The target is a BRCT domain-containing protein from Pseudomonadota.

Target sequence: MRNFNGGEFEFGEILKATKLPLDVPPPDVTVPERSFCFTGTFAYGSRSFCQNAVLKQGGLALNKVTQKLDYLVIGVYATDAWAHSSYGRKIEQAMEYRDRGFPIAIISEDHWVRFV

Starting nanobody, numbered sequentially along the chain: EVQLQESGGGLVQAGGSLRLSCAASGRTISTFDTGWFRQAPGKEREFVAEIEGDDGDTYYADSVKGRFTISRDNAKNTVYLQMNSLKPEDTAVYYCAAKDVTRSGTEYWGQGTQVTVSS

Predicted structure:
Amino acid sequence: MRNFNGGEFEFGEILKATKLPLDVPPPDVTVPERSFCFTGTFAYGSRSFCQNAVLKQGGLALNKVTQKLDYLVIGVYATDAWAHSSYGRKIEQAMEYRDRGFPIAIISEDHWVRFV
Amino acid sequence: EVQLQESGGGLVQAGGSLRLSCAASGRTISTFDTGWFRQAPGKEREFVAEIEGDDGDTYYADSVKGRFTISRDNAKNTVYLQMNSLKPEDTAVYYCAAKDVTRSGTEYWGQGTQVTVSS
């Protein structure tokens, strides 16, 4: 159980890339009319480049994790000076909403790139 | 092509305040996620605060929440860190860093400014 009640996300595990809170099994990704938030550093490209990939297919790019977000996409690079910045906070928020029953999927960049 | 220049560091007594500035050249600062990081002697660099380039959303390390405020002045192309209620454990070299949301993997770092909080 990934419960963050009253707790802060433990970022050391993300830096080691061994305990990302990805959906298992990873769901198929549908892009048209679906919303995406990108966090972390991507081999695919910049955040803007990733956002444009979904926009071109009729998806939406959000800068925030909200209760209406369909996908949080986590970049492949796990070691970053920014690991404890918005990166960690967005992951924590997505986990919290998923735990509350919102249909947010947390997926890796490696999974996401198969659909764009 | 982008340069970041920190200023505003110095020596201050515990309980005091300082405002750090990070002036950017080359490109508009709002095209970057901009953050403050700090490194105390013998410690790893740690995240302090971030302001995102898109919506201006802010994020803080738990150790500074309620005491530090990050803000951006687009007209001056500058990001600020207002540090209030300073503690000796805030003593560190503070770095401004910018992550380019339009180019993959590109980060820019300033040279750092020393903040020393005496007890």
């Amino acid at each position: 159980m990934r419960n963050f009640n009253g707790g802060e996300f433990e970022f050391g595990e993300i830096l080691k890339a061994t305990k990302l809170p990805l959906d298992v099994p990873p769901p198929d990704v549908t892009v048209p009319e679906r919303s995406f938030c990108f966090t972390g550093t991507f081999a695919y490209g910049s955040r803007s480049f990733c956002q444009n990939a979904v926009l071109k297919q009729g998806g939406l790019a959000l800068n925030k994790v909200t209760q209406k977000l369909d996908y949080l996409v986590i970049g492949v690079y796990a070691t970053d000076a920014w690991a404890h910045s918005s990166y960690g906070r967005k992951i924590e928020q997505a986990m919290e909403y998923r735990d509350r029953g919102f249909p947010i999927a947390i997926i890796s960049e490696d999974h996401w790139v198969r659909f764009v | 092509e982008v340069q970041l220049q920190e200023s505003g560091g110095g020596l201050v007594q515990a309980g005091g305040s300082l405002r750090l500035s990070c002036a950017a050249s080359g490109r508009t600062i709002s095209t970057f996620d901009t953050g403050w990081f700090r490194q105390a002697p013998g410690k790893e660099r740690e995240f302090v605060a971030e302001i995102e380039g898109d919506d201006g959303d802010t994020y803080y390390a738990d150790s500074v929440k309620g005491r530090f405020t990050i803000s951006r002045d687009n007209a001056k192309n500058t990001v600020y860190l207002q540090m209030n209620s300073l503690k000796p454990e805030d003593t560190a070299v503070y770095y401004c860093a910018a992550k380019d949301v339009t180019r993959s993997g590109t980060e820019y770092w300033g040279q750092g400014t020393q903040v020393t909080v005496s007890s």

All structures and binding changes here were predicted by computer, and none was measured experimentally.

Round 1 made the changes Glu50Thr and Tyr59Lys in the binder's CDR2. Glu50 had packed on the target's Trp82 and hydrogen-bonded to Ser86, including its backbone, while Tyr59 lay against the target's Ser86 and Arg89. Predicted binding was much weaker, with no reliable pose. Threonine may be too short to replace the glutamate, and lysine would bring positive charge toward the target's Arg89.

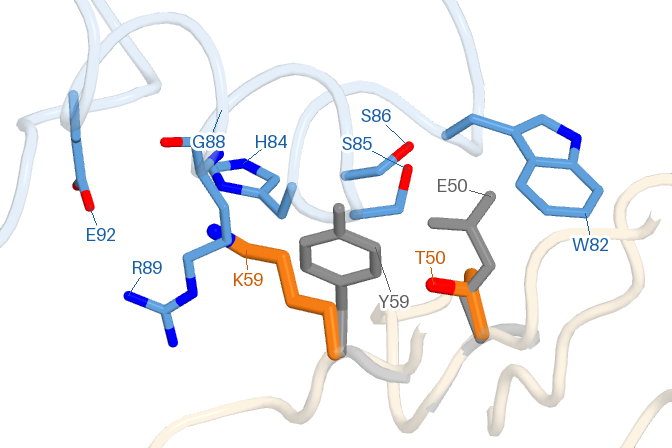
Glu50Thr and Tyr59Lys near the target's Trp82, Ser86 and Arg89, with old side chains gray, new ones orange and target residues blue. Only one of the repeated predictions is pictured each time, with dashes for its possible hydrogen bonds; only those that persist from model to model count as bonds in the text.

Round 2 tried Asp54Tyr and Asp55Arg in CDR2 with Thr102Met in CDR3. Asp54 had formed a salt bridge with the target's Arg47, while Asp55 and Thr102 only grazed its Asn63 and Ser46, respectively. Computed binding fell steeply, and the binder could not be placed with confidence. Removing acids and adding arginine probably suited this positively charged patch poorly.

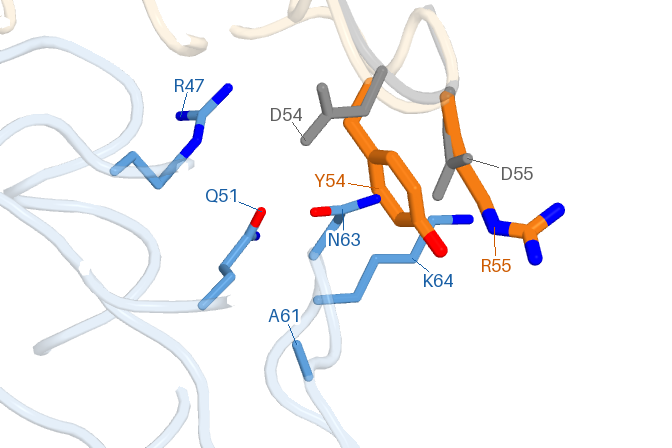
Asp54Tyr and Asp55Arg near the target's Arg47, Asn63 and Lys64.

Round 3 combined Asp54Tyr, Asp55Tyr, Tyr59Asp and Arg103Ser. The CDR2 residues had met the target's Arg47, Asn63, Ser86 and Arg89, while Arg103 in CDR3 had no steady partner. Predicted affinity was far lower and the pose uncertain. Giving up the Asp54 salt bridge and the Tyr59 ring were both plausible causes.

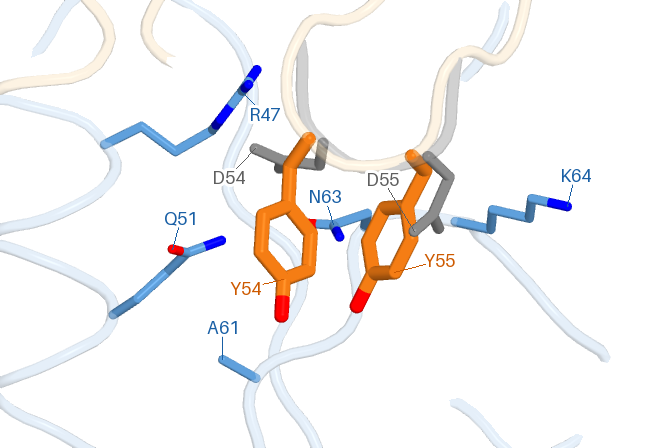
Asp54Tyr and Asp55Tyr beside the target's Arg47, Asn63 and Lys64.

Round 4 paired Asp33Glu and Thr34Asn in CDR1 with Asp57His and Tyr59Phe in CDR2. Asp33 and Asp57 had made salt bridges with the target's Arg47 and Lys64, respectively. Thr34 brushed the target's Trp82, and Tyr59 rested on its Ser86 and Arg89. Predicted binding was reduced, with no dependable pose. Side-chain length at 33 or the hydroxyl at 59 might matter, but the changes could not be separated.

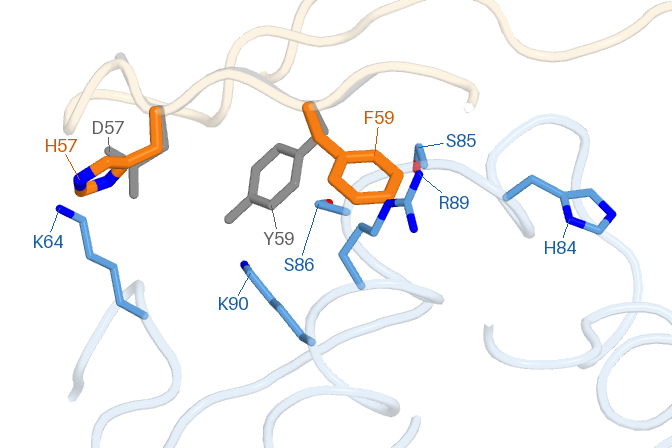
Asp57His and Tyr59Phe near the target's Lys64, Ser86 and Arg89.

Round 5 introduced Thr31Asp in CDR1 and Lys99Glu, Arg103Asp and Ser104Gly in CDR3. Only Lys99 had a steady contact, packing on the target's Trp82. Computed binding went down sharply, and no clear pose emerged. Long, positively charged side chains often sit well on tryptophan rings, so the charge reversal at 99 may have been costly.

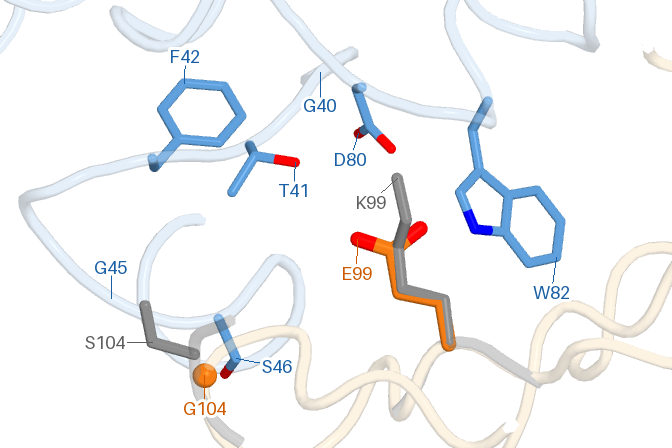
Lys99Glu and Ser104Gly near the target's Thr41, Ser46 and Trp82.

Round 6 tested Gly53Tyr in CDR2 with Arg103Ala, Ser104Arg and Glu107Asp in CDR3. Glu107 had hydrogen-bonded to the target's Trp82, and the others had no consistent partners. Predicted binding was stronger, making this the best design so far. Tyr53 packed on the target's Arg47 and hydrogen-bonded to the backbone of Arg47 and Ser48 and to the Ser48 side chain. Arg104 packed on and hydrogen-bonded to the target's Tyr77, while Ala103 grazed its Thr41.

Asp107 kept the bond to the target's Trp82, and the binder's Ala97 now packed there too, though Asp57 lost its salt bridge. The gain probably came from putting idle positions to work with side chains that can both pack and hydrogen-bond. All four changes were carried forward.

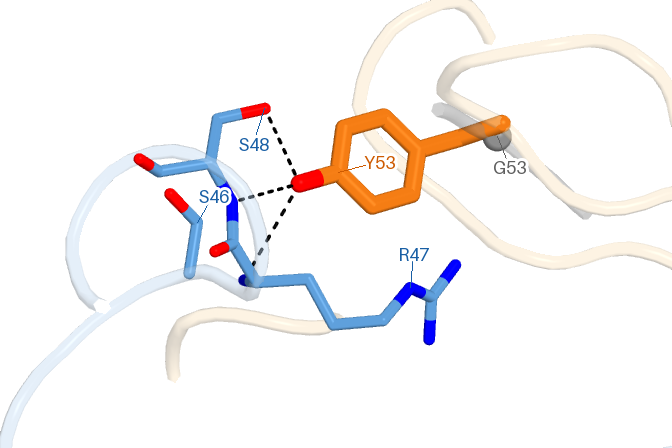
Gly53Tyr beside the target's Ser46, Arg47 and Ser48.

Round 7 altered CDR3 with Lys99Phe, Thr102Arg and Arg104Pro. These residues had rested on the target's Trp82, Ser46 and Tyr77, respectively. Predicted affinity dropped far below that of the best design so far, leaving the pose unresolved. Proline cannot donate arginine's hydrogen bond and may have distorted the loop, while phenylalanine may have fitted poorly at 99.

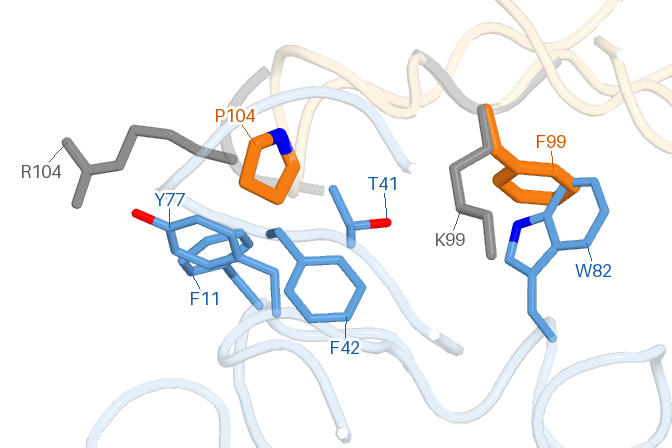
Lys99Phe and Arg104Pro near the target's Thr41, Tyr77 and Trp82.

Round 8 made Lys99Arg and Arg104Gly, replacing residues that had touched the target's Trp82 and Tyr77. Predicted binding was weaker. Neither new residue held a steady contact, and the binder's Tyr53 lost its bond to the backbone of the target's Arg47. Removing the side chain at 104 may have loosened CDR3.

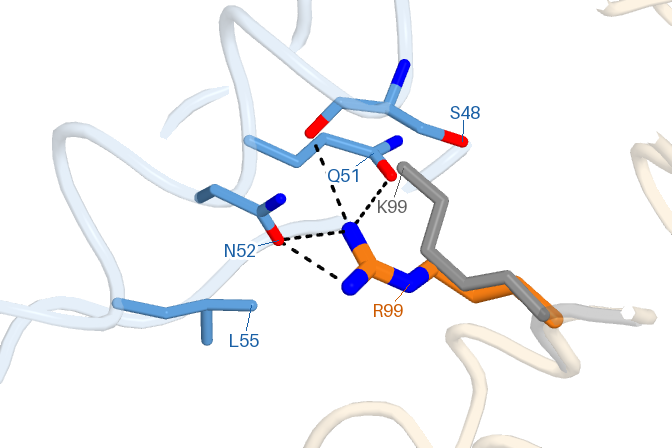
Lys99Arg with the target's Ser48, Gln51, Asn52 and Leu55.

Round 9 tried Glu52Ile and Asp55Asn in CDR2. Glu52 had formed salt bridges with the target's Arg47 and Lys90, besides packing on and hydrogen-bonding to its Ser86. Asp55 had hydrogen-bonded to the target's Asn63. Computed binding went down heavily, without a credible pose. Isoleucine can neither pair with a charge nor hydrogen-bond through its side chain, which made it the likelier cause.

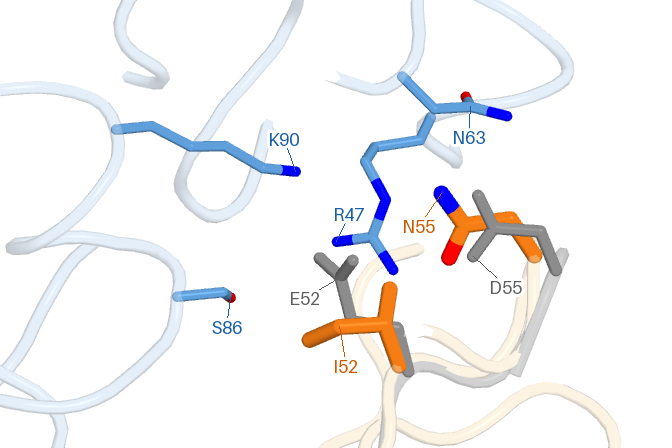
Glu52Ile and Asp55Asn near the target's Arg47, Asn63, Ser86 and Lys90.

Round 10 combined Glu50Leu with Ala97Met at the base of CDR3. Both old residues had packed on the target's Trp82, and Glu50 also touched its Ser85 and hydrogen-bonded to Ser86. Predicted binding was greatly reduced, and the binder found no settled position. Leucine would leave those hydrogen bonds unmet, and methionine may have crowded the tryptophan.

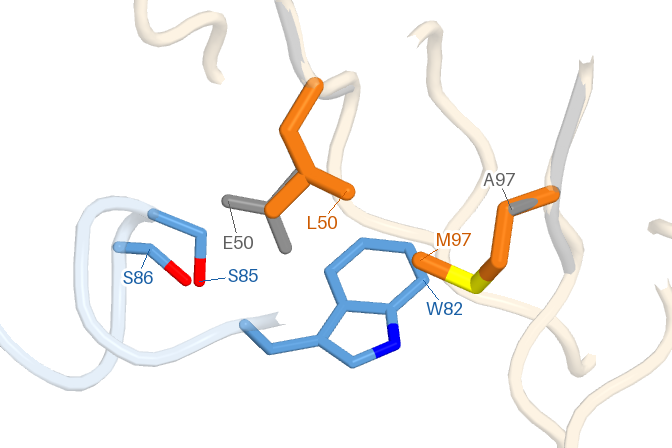
Glu50Leu and Ala97Met around the target's Trp82, Ser85 and Ser86.

Round 11 introduced Asp57Tyr, Tyr59Leu and Gly105Arg. Asp57 had lightly touched the target's Asn63 and Lys64, Tyr59 lay on its Ser86 and Arg89, and Gly105 in CDR3 skimmed its Thr41 and Tyr77. Predicted affinity was much lower, with no trustworthy pose. Leucine lacks tyrosine's flat polar ring, and arginine may not have fitted in the glycine's place.

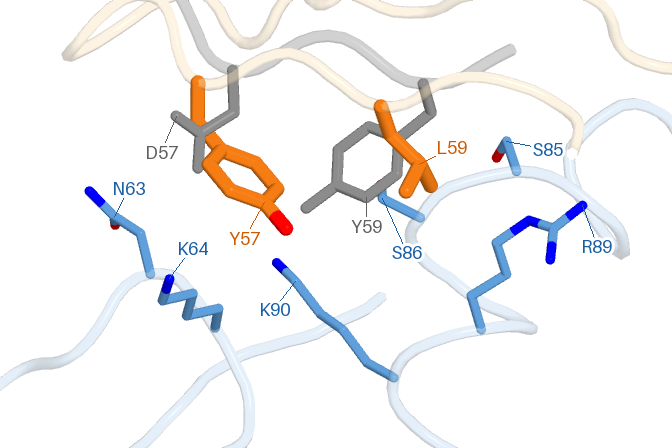
Asp57Tyr and Tyr59Leu near the target's Lys64, Ser86 and Arg89.

Round 12 tested Thr34Val, Tyr53Trp, Arg104Val and Thr106Leu. Tyr53 had engaged the target's Arg47 and Ser48, and Arg104 its Tyr77. Thr34 grazed the target's Trp82, and Thr106 had no regular partner. Computed binding went down, and the pose shifted. Trp53 only brushed the target's Arg47 and Val104 packed on its Gly45, while positions 34 and 106 behaved as before.

The binder's Asp54 left the target's Arg47 for Asn63, and Asp55 and Ala97 lost their contacts, though Glu50 gained a hydrogen bond to the target's Ser85. Losing the polar tips of Tyr53 and Arg104 probably let the binder slide.

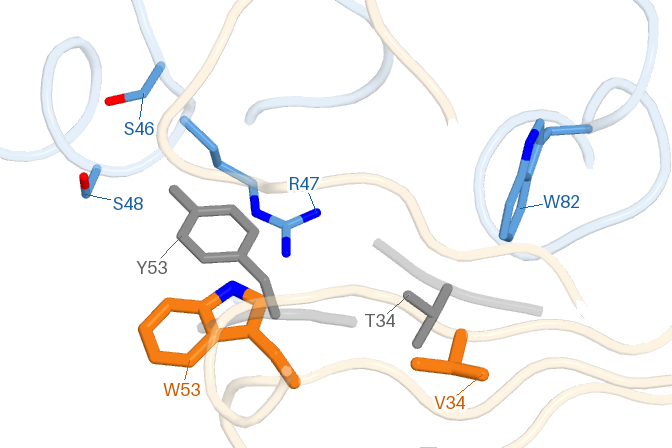
Tyr53Trp and Thr34Val with the target's Arg47, Ser48 and Trp82.

Round 13 made Glu50Ser, Asp54Asn and Thr102Ile. Glu50 had contacted the target's Trp82, Ser85 and Ser86, Asp54 paired with its Arg47, and Thr102 packed on its Ser46. Predicted binding was far weaker and the placement unreliable. Serine probably lacked the reach, and asparagine keeps aspartate's shape without the charge needed for a salt bridge.

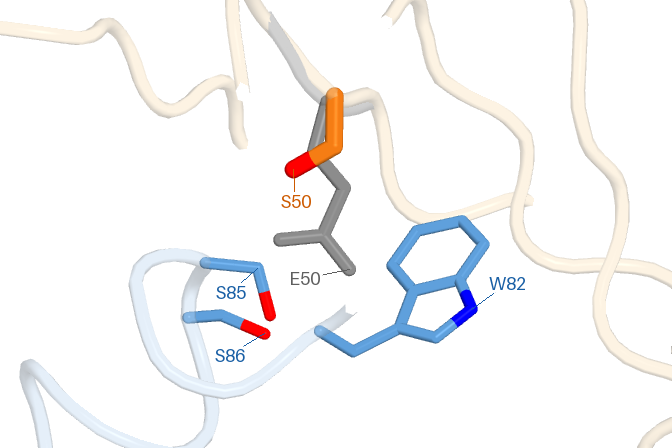
Glu50Ser beside the target's Trp82, Ser85 and Ser86.

Round 14 tried Thr34Leu, Asp55Thr and Lys99Arg. Thr34 had grazed the target's Trp82, Lys99 packed on it, and Asp55 hydrogen-bonded to the target's Asn63. Predicted binding improved, and this became the best design so far. Leu34 still only grazed the target's Trp82, Thr55 packed on its Asn63, and the binder's Asp57 regained the salt bridge to its Lys64.

Arg99 packed on the target's Thr41 and Trp82, despite nearing the like charge of its Arg47. That broader packing may have helped, though no change was isolated. The different result in round 8 could reflect the loss of Arg104 there.

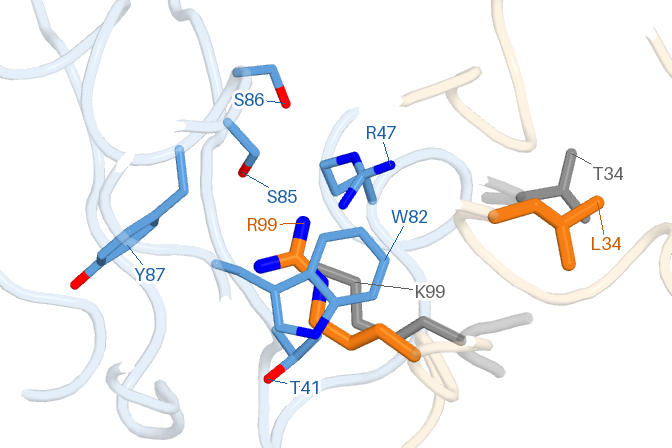
Lys99Arg and Thr34Leu near the target's Thr41, Arg47 and Trp82.

Round 15 paired Thr31Asp with Asp57Tyr. Thr31 had no steady contact, and Asp57 had its salt bridge with the target's Lys64. Predicted affinity was higher, and both changes joined the best design so far. Asp31 remained without a partner, Tyr57 packed on the target's Lys64, and the binder's Tyr59 gained packing on the target's Arg89. A ring along the lysine's hydrocarbon chain may serve better than a salt bridge that came and went. This suggested that round 11 had suffered from its other changes.

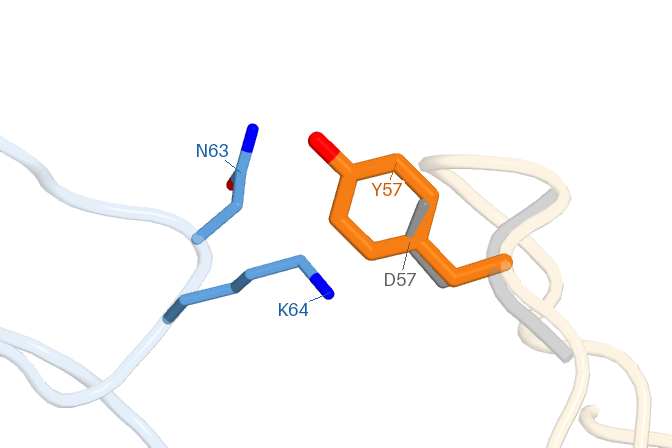
Asp57Tyr beside the target's Asn63 and Lys64.

Round 16 combined Glu50Asp, Ala97Ser and Arg99Lys. All three old residues had packed on the target's Trp82, with Glu50 also bonding to its Ser86 and Arg99 lying near its Arg47. Computed binding went down steeply, with no convincing pose. Lysine had served at 99 before, so suspicion fell more on the polar serine and on the aspartate, which keeps the charge but shortens the reach.

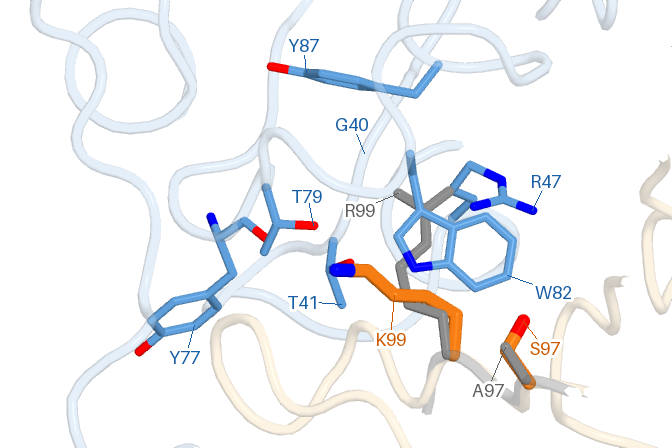
Arg99Lys and Ala97Ser near the target's Thr41, Arg47 and Trp82.

Round 17 introduced Thr55Asp, Arg99Lys, Asp100Glu and Thr106Leu. Thr55 had packed on the target's Asn63 and Arg99 on its Trp82, while Asp100 brushed its Thr41 and Thr106 had no steady partner. Predicted binding was much reduced and the pose uncertain. Two changes undid part of round 14, but the contacts did not explain so large a loss.

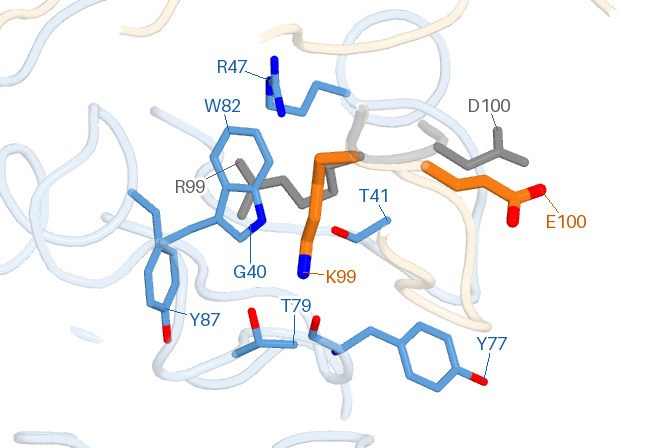
Arg99Lys and Asp100Glu near the target's Thr41, Arg47 and Trp82.

The best design overall came from round 15 and carried the changes of rounds 6, 14 and 15. Its predicted binding was far stronger than the starting nanobody's, with a confidently modelled interface.

Final sequence: EVQLQESGGGLVQAGGSLRLSCAASGRTISDFDLGWFRQAPGKEREFVAEIEYDTGYTYYADSVKGRFTISRDNAKNTVYLQMNSLKPEDTAVYYCAARDVTARGTDYWGQGTQVTVSS

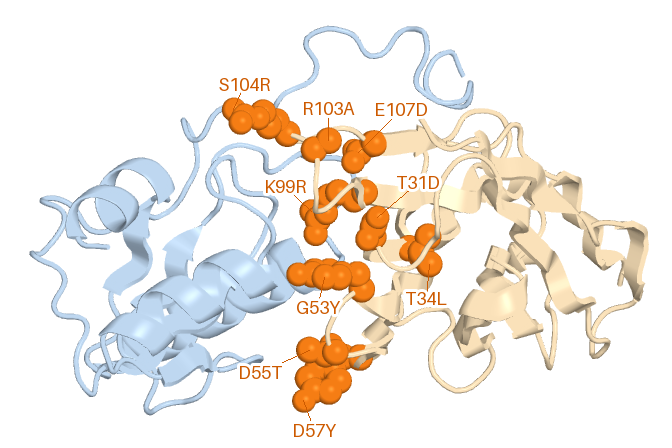
The final complex, with the target pale blue, the binder pale orange and side chains that differ from the start as orange spheres.

The predictions favored a binder that met the target's Arg47 with acids at 33, 52 and 54, with Glu52 also reaching the target's Lys90. They favored surrounding the target's Trp82 with Phe37, a small Ala97, a long basic Arg99 and a hydrogen-bonding Asp107, plus a full-length Glu50 that also bonded to the target's Ser86. Framework residues Phe47 and Trp109 covered the target's nearby His84, Ser85 and Ala81.

Tyrosines were favored at 53, 57 and 59, against the target's Arg47 and Ser48, its Lys64, and its Ser86 and Arg89, respectively. Arginine was preferred at 104, although its contact with the target's Tyr77 was not among those of the final model. The predictions argued against replacing Glu50, Glu52, Asp54 or Tyr59, even conservatively where that was tried, and against losing the polar groups at 53 and 104. Since changes always came in groups, these preferences remained inferences.